User: The target is a histidine phosphatase family protein.

Target sequence: MTHIALIRHGSTAWNKEKRSQGQTDNPLDQEGREQEALLAVRLAEESWDAIYASDLERASETARIIGERLHIQEIHLDPRLREMSGGQVEGTTEEERIAKWGADWSSLDLGKELPEAGAARGIAVLEDIIRQHPDGRVIVVSHGAVLRNTLRTLVPELDIRVKLGNTSITRMIHQDQVWQCELYNCSTHLAQGKGSL

Starting binder: MKVSDFLKNNTPEEQKEIVFKLLEKKGFKDLEVLYKRSYADGNEALLTYILKSNQGYLAFVFEDDEDGKDQPWHMKITEEEAQAVIAFQ

Expert: Every structure and binding effect here is a computed prediction, not a measurement.

User: What does D64I/F88M do to the starting binder?

Expert: It is predicted to leave binding about the same. Binder D64 forms salt bridges with target R148 and R152, whereas I64 only grazes R148. Binder F88 lies against target E116, A119, A120, I123 and T153, and methionine retains just E116 and A120. Although binder Q71 gains packing against target S106, the contacts do not explain why the losses cost so little. The starting design remains the incumbent, the best so far.

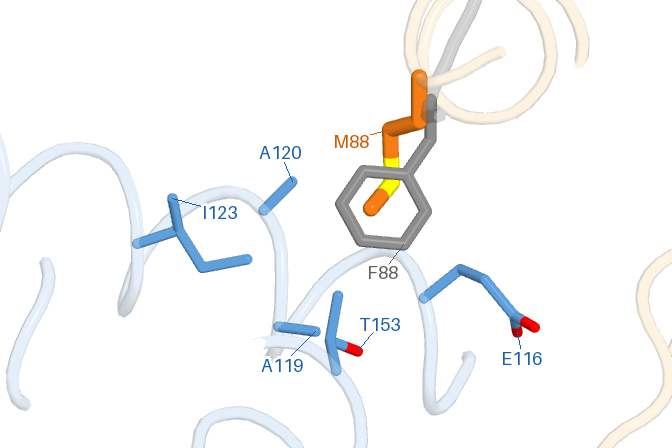
F88M is shown with the old side chain in gray, the new one in orange, and target E116, A119, A120, I123 and T153 in blue. Throughout, dashed lines are the polar contacts of just the one model drawn; the discussion ignores those that don't recur across predictions.

User: What about L46I?

Expert: This candidate is expected to be a much weaker binder. L46, on the binder's second strand, rests against target P115 and R152, and with isoleucine there is no reliable model of the complex. Branching closer to the backbone may fit poorly here, which suggests that shape matters as well as hydrophobicity.

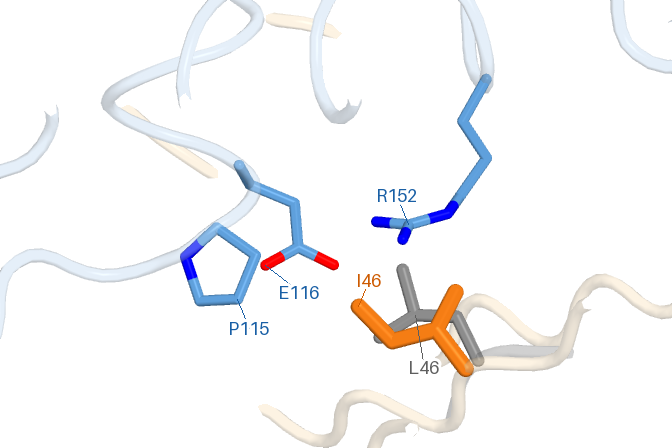
L46I is shown beside target P115, E116 and R152.

User: How does W73Y fare?

Expert: The mutation is predicted to weaken binding greatly. W73, on the binder's fourth strand, spreads across target S107, K112, L114 and P115. The tyrosine candidate cannot be placed with confidence, perhaps because its smaller ring covers too little of this patch.

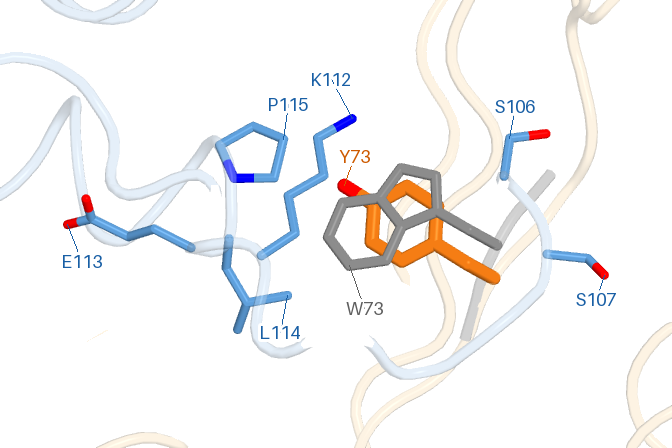
W73Y appears with target S107, K112, L114 and P115.

User: And Y35R/T48N?

Expert: A much weaker binder is expected. Binder Y35 only brushes target E116, but binder T48 packs against that glutamate and hydrogen bonds to it. The candidate's binding position is uncertain. Losing the threonine's fit is a plausible cause, though neither mutation is tested alone.

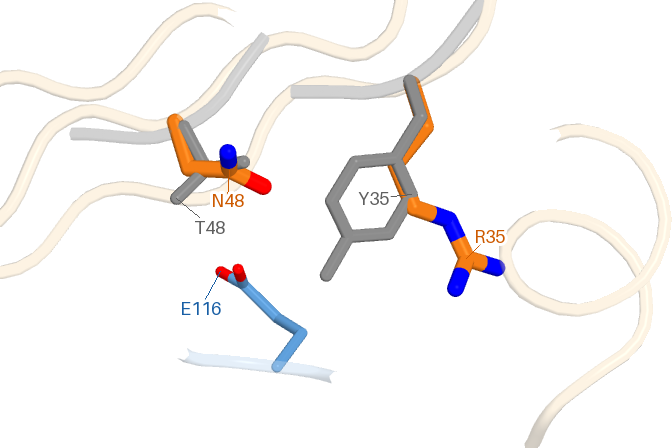
Y35R/T48N is shown near target E116, with the candidate laid onto the earlier design's pose.

User: What happens with L46D/F88Y?

Expert: Together they are predicted to weaken binding sharply, leaving no dependable pose. Aspartate puts a charge where binder L46 meets target P115 and R152, while tyrosine adds a hydroxyl to the ring facing target A119, A120 and I123. Either could disrupt nonpolar packing.

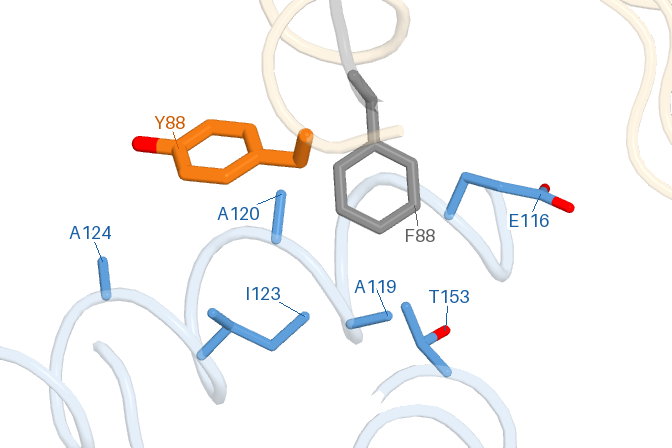
F88Y is shown with target E116, A119, A120, I123, A124 and T153.

User: How does K26Q/F88L compare?

Expert: It is expected to be a weaker binder than the incumbent. K26, on the binder's second helix, hardly reaches target S107, so the more likely cost is replacing the broad F88 ring with leucine. That remains an inference, since the mutations come together and the new contacts cannot be modeled reliably.

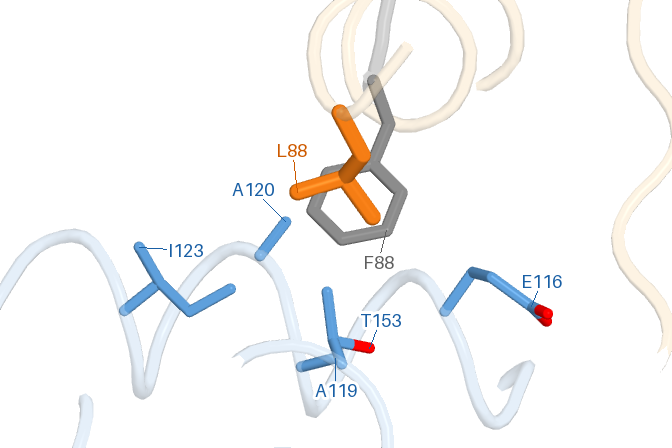
F88L appears beside target E116, A119, A120, I123 and T153.

User: What is the outcome for M75Y/F88E?

Expert: This pair is predicted to weaken binding severely. Binder M75 lies along target D109, G111 and L114, where tyrosine would be bulkier. Glutamate at binder position 88 would bring negative charge to a largely nonpolar patch beside target E116. With no clear bound arrangement, either remains a possible cause.

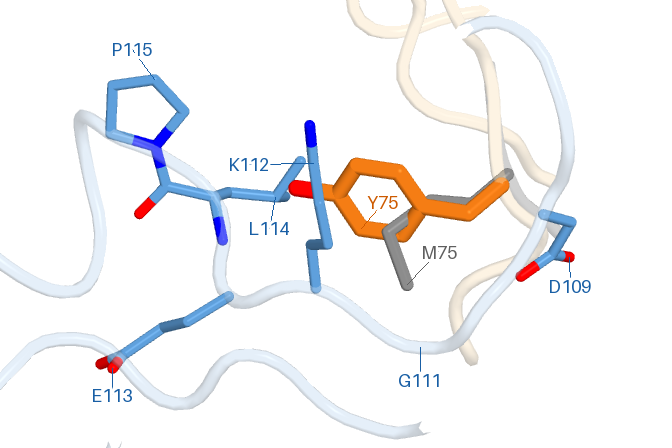
M75Y is shown along target D109, G111, K112 and L114, with the candidate laid onto the earlier design's pose.

User: What about R37T/W73Y?

Expert: The candidate is expected to be a far weaker binder, and its placement is unresolved. R37, on the binder's first strand, forms a salt bridge with target E116 and a hydrogen bond with T153, which threonine is unlikely to reproduce. W73Y is already damaging alone, so the cost of R37T cannot be separated.

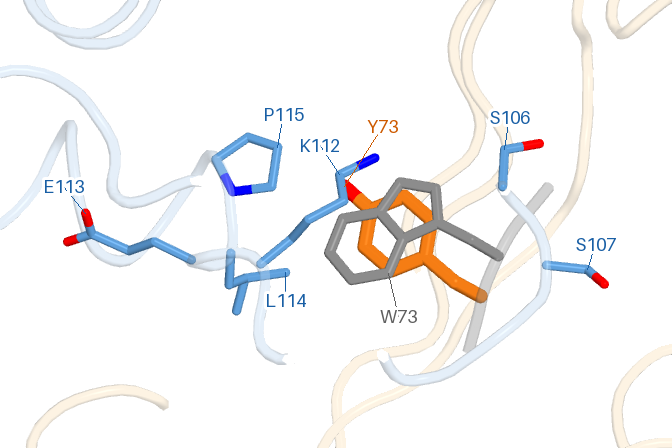
W73Y is shown against target S107, K112, L114 and P115.

User: And R37S by itself?

Expert: That mutation is predicted to weaken binding greatly, and no trustworthy complex emerges. Serine is short and neutral, so the binder probably needs arginine's reach and charge to engage target E116 and T153.

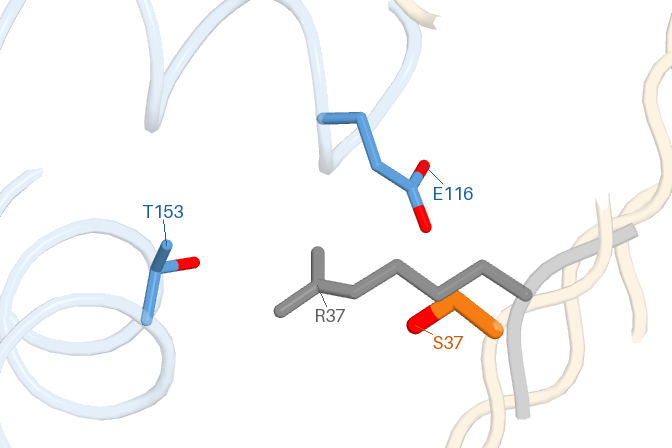
R37S appears with target E116 and T153.

User: What does R37S/F88M give?

Expert: It too is expected to be a much weaker binder, with no settled pose. Both mutations replace binder side chains that touch target E116 and T153, but R37S alone could account for the result. The starting design is still the incumbent.

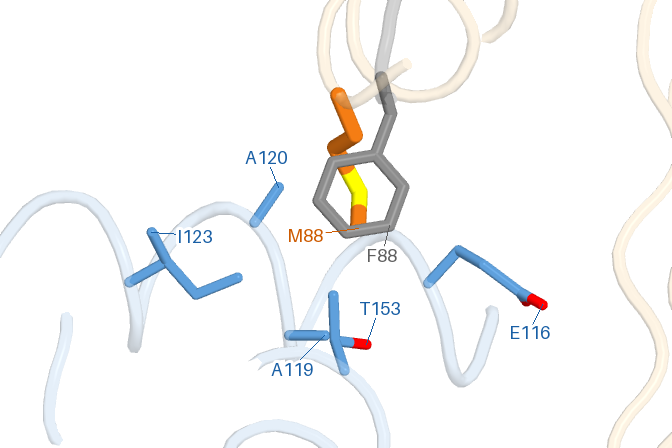
F88M is shown near target E116, A119, A120, I123 and T153.

User: How does E44D fare?

Expert: It is predicted to strengthen binding greatly. In this binder loop, aspartate keeps glutamate's salt bridges to target R148 and R152 and its packing against I160. Elsewhere, binder E63 gains a salt bridge to target K112. The shorter side chain may hold the same charge in place with less flexibility, although the unchanged partners do not explain so large a gain. E44D is carried forward in the new incumbent.

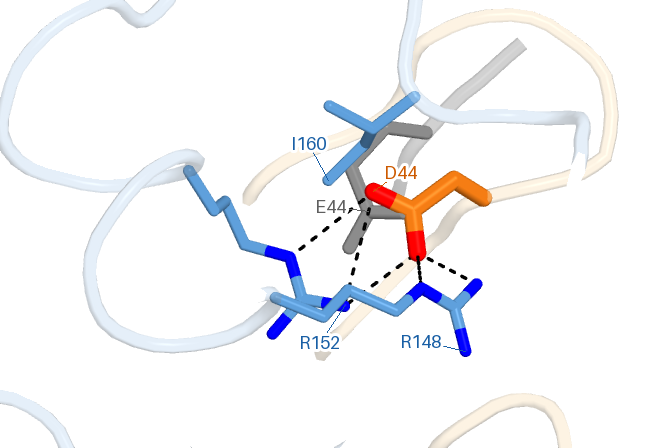
E44D is shown with target R148, R152 and I160.

User: What does L46F do on that background?

Expert: A far weaker binder is expected. In the incumbent, binder L46 sits against target P115, whereas phenylalanine leans on R152 instead. Binder Y39 loses its packing with R152, and the bridge from binder E63 to target K112 disappears. As with L46I, the site seems particular about leucine's shape.

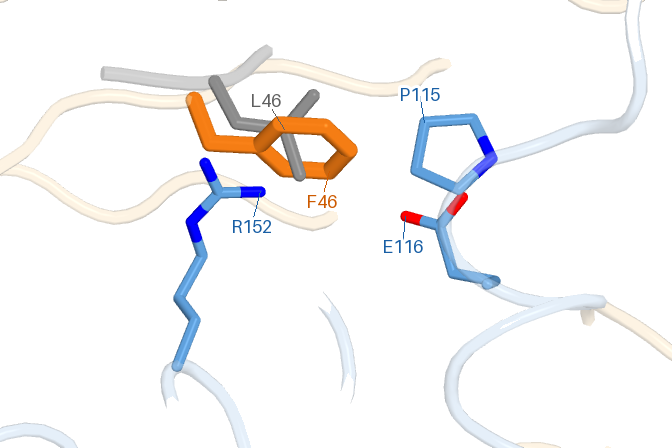
L46F appears beside target P115, E116 and R152.

User: What about N43F/D64T?

Expert: This pair is predicted to strengthen binding. Binder N43 only skims target R161, while F43 packs against D159 and R161, plausibly giving that loop a broader surface to rest on. Binder D64 has no persistent contact in the incumbent, and T64 makes a backbone hydrogen bond to target R148.

Nearby, binder E63 switches its salt bridge from target K112 to R152, the backbone of binder A45 hydrogen bonds to R152, and binder E66 bonds to the backbone of target A145. Binder Y39 loses contact with target P156. Neither mutation can take sole credit, and both join E44D in the incumbent.

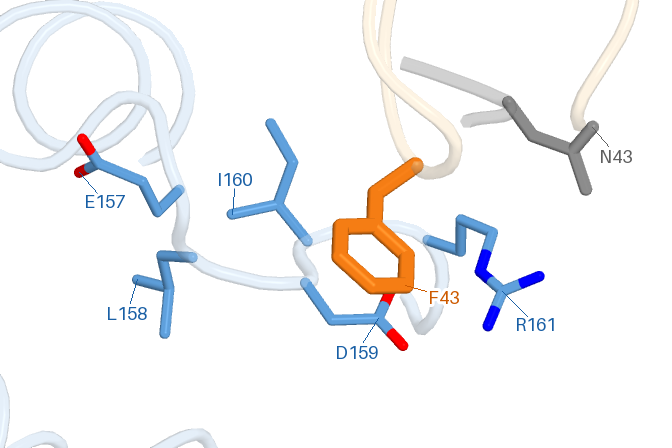
N43F is shown near target E157, L158, D159 and R161, with the old binder laid onto the new pose.

User: How does D65A/F88H compare?

Expert: It is expected to be a much weaker binder. Binder D65 has only a glancing contact with target R148 to lose. Histidine at binder position 88, however, touches just target A120, giving up E116, A119, I123 and T153. The smaller, more polar ring is the likelier cause, though the hydrogen bonds from binder A45 and E66 also vanish.

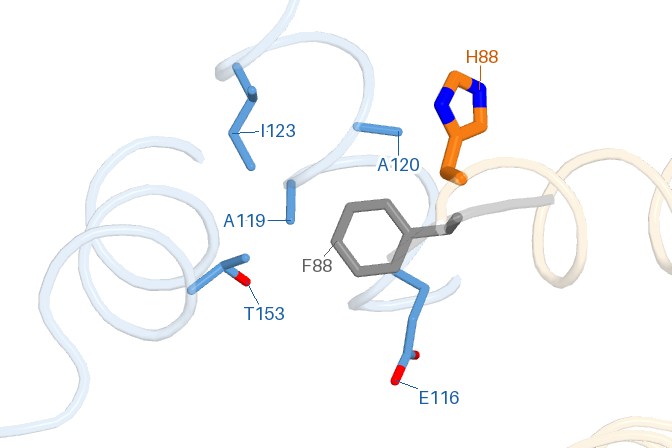
F88H appears with target E116, A119, A120, I123 and T153.

User: And D44F/E66D?

Expert: These mutations are predicted to weaken binding sharply. Binder F44 rests against target R152 but forfeits aspartate's salt bridges and its contact with I160. Binder D66 trades the contacts with target A145 for salt bridges to R148 and K163. Those new pairings apparently cannot replace the acid at position 44, although either mutation may contribute.

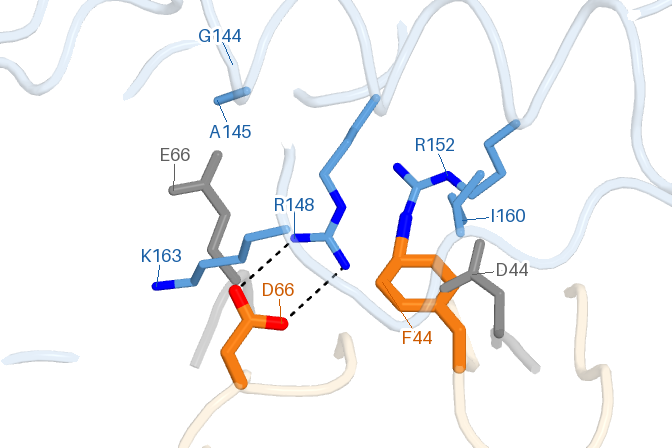
D44F/E66D is shown with target A145, R148, R152, I160 and K163.

User: What happens with D44M/E63L?

Expert: The candidate is expected to be a far weaker binder. Binder M44 packs against target R152, I160 and R161, and binder L63 against target P115 and R152. However, the salt bridges from both positions are gone, as is the backbone bond from binder T64 to target R148. Nonpolar contact seems a poor substitute for charge pairing at these arginines.

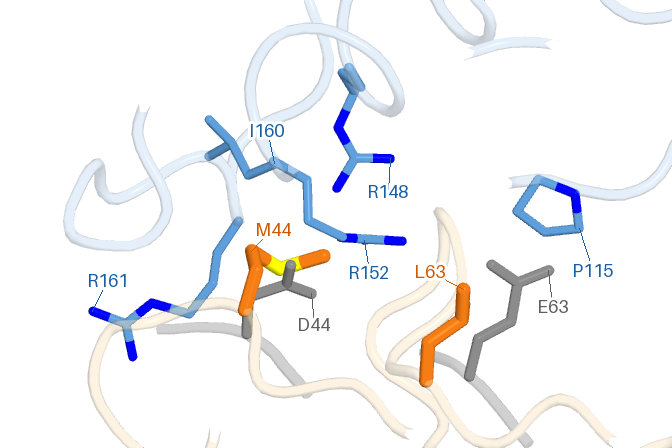
D44M/E63L appears beside target P115, R148, R152, I160 and R161.

User: What does D41N/M75K do?

Expert: It is predicted to strengthen binding. Binder D41 scarcely meets target P156, whereas asparagine, whose amide can donate a hydrogen bond, bonds to its backbone. Binder K75 keeps methionine's packing against target D109 and G111, exchanges L114 for K112, and hydrogen bonds to the K112 backbone. The bond from binder A45 to target R152 is lost. Supplying donors to backbone carbonyls may explain the gain, though the two effects are not separated. Both mutations enter the incumbent.

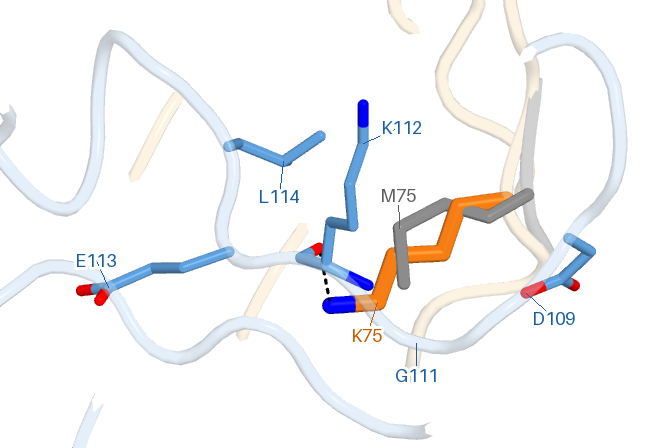
M75K is shown along target D109, G111, K112 and L114.

User: Which design is best overall?

Expert: The incumbent carrying D41N/N43F/E44D/D64T/M75K, which is expected to be a much stronger binder than the start and has a confidently modeled interface.

Final binder: MKVSDFLKNNTPEEQKEIVFKLLEKKGFKDLEVLYKRSYANGFDALLTYILKSNQGYLAFVFETDEDGKDQPWHKKITEEEAQAVIAFQ

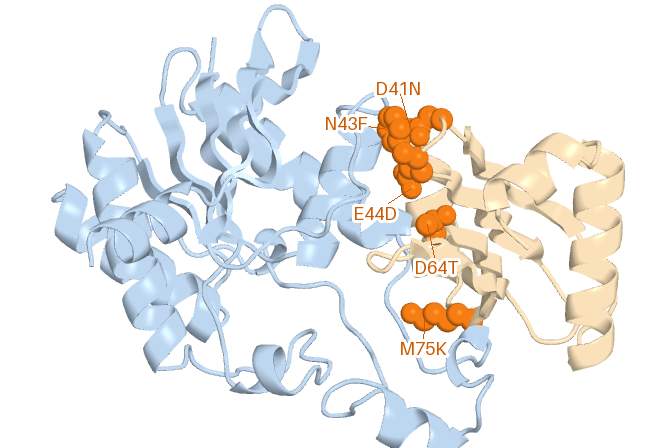
The whole final complex is shown with the target in pale blue, the binder in pale orange, and the side chains that differ from the start as orange spheres.

User: What does this target want from a binder?

Expert: The predictions favor acids facing target R148 and R152, above all the short aspartate at binder position 44, with binder E63 also pairing with R152. Around target E116, they favor the binder's long, positive R37 and probably its hydrogen-bonding T48. Nonpolar packing is best served by binder L46 on target P115, W73 across target S107, K112 and L114, and F88 against the target helix bearing A119, A120 and I123.

Along the target's loops, the predictions favor hydrogen bond donors in binder N41 and K75, and an aromatic F43 accompanied by T64, though each is supported only as part of a pair. They argue against reshaping L46, shrinking R37 or W73, or making position 44 nonpolar. F88 is safest kept, since only methionine, paired with D64I, replaces it without a predicted loss.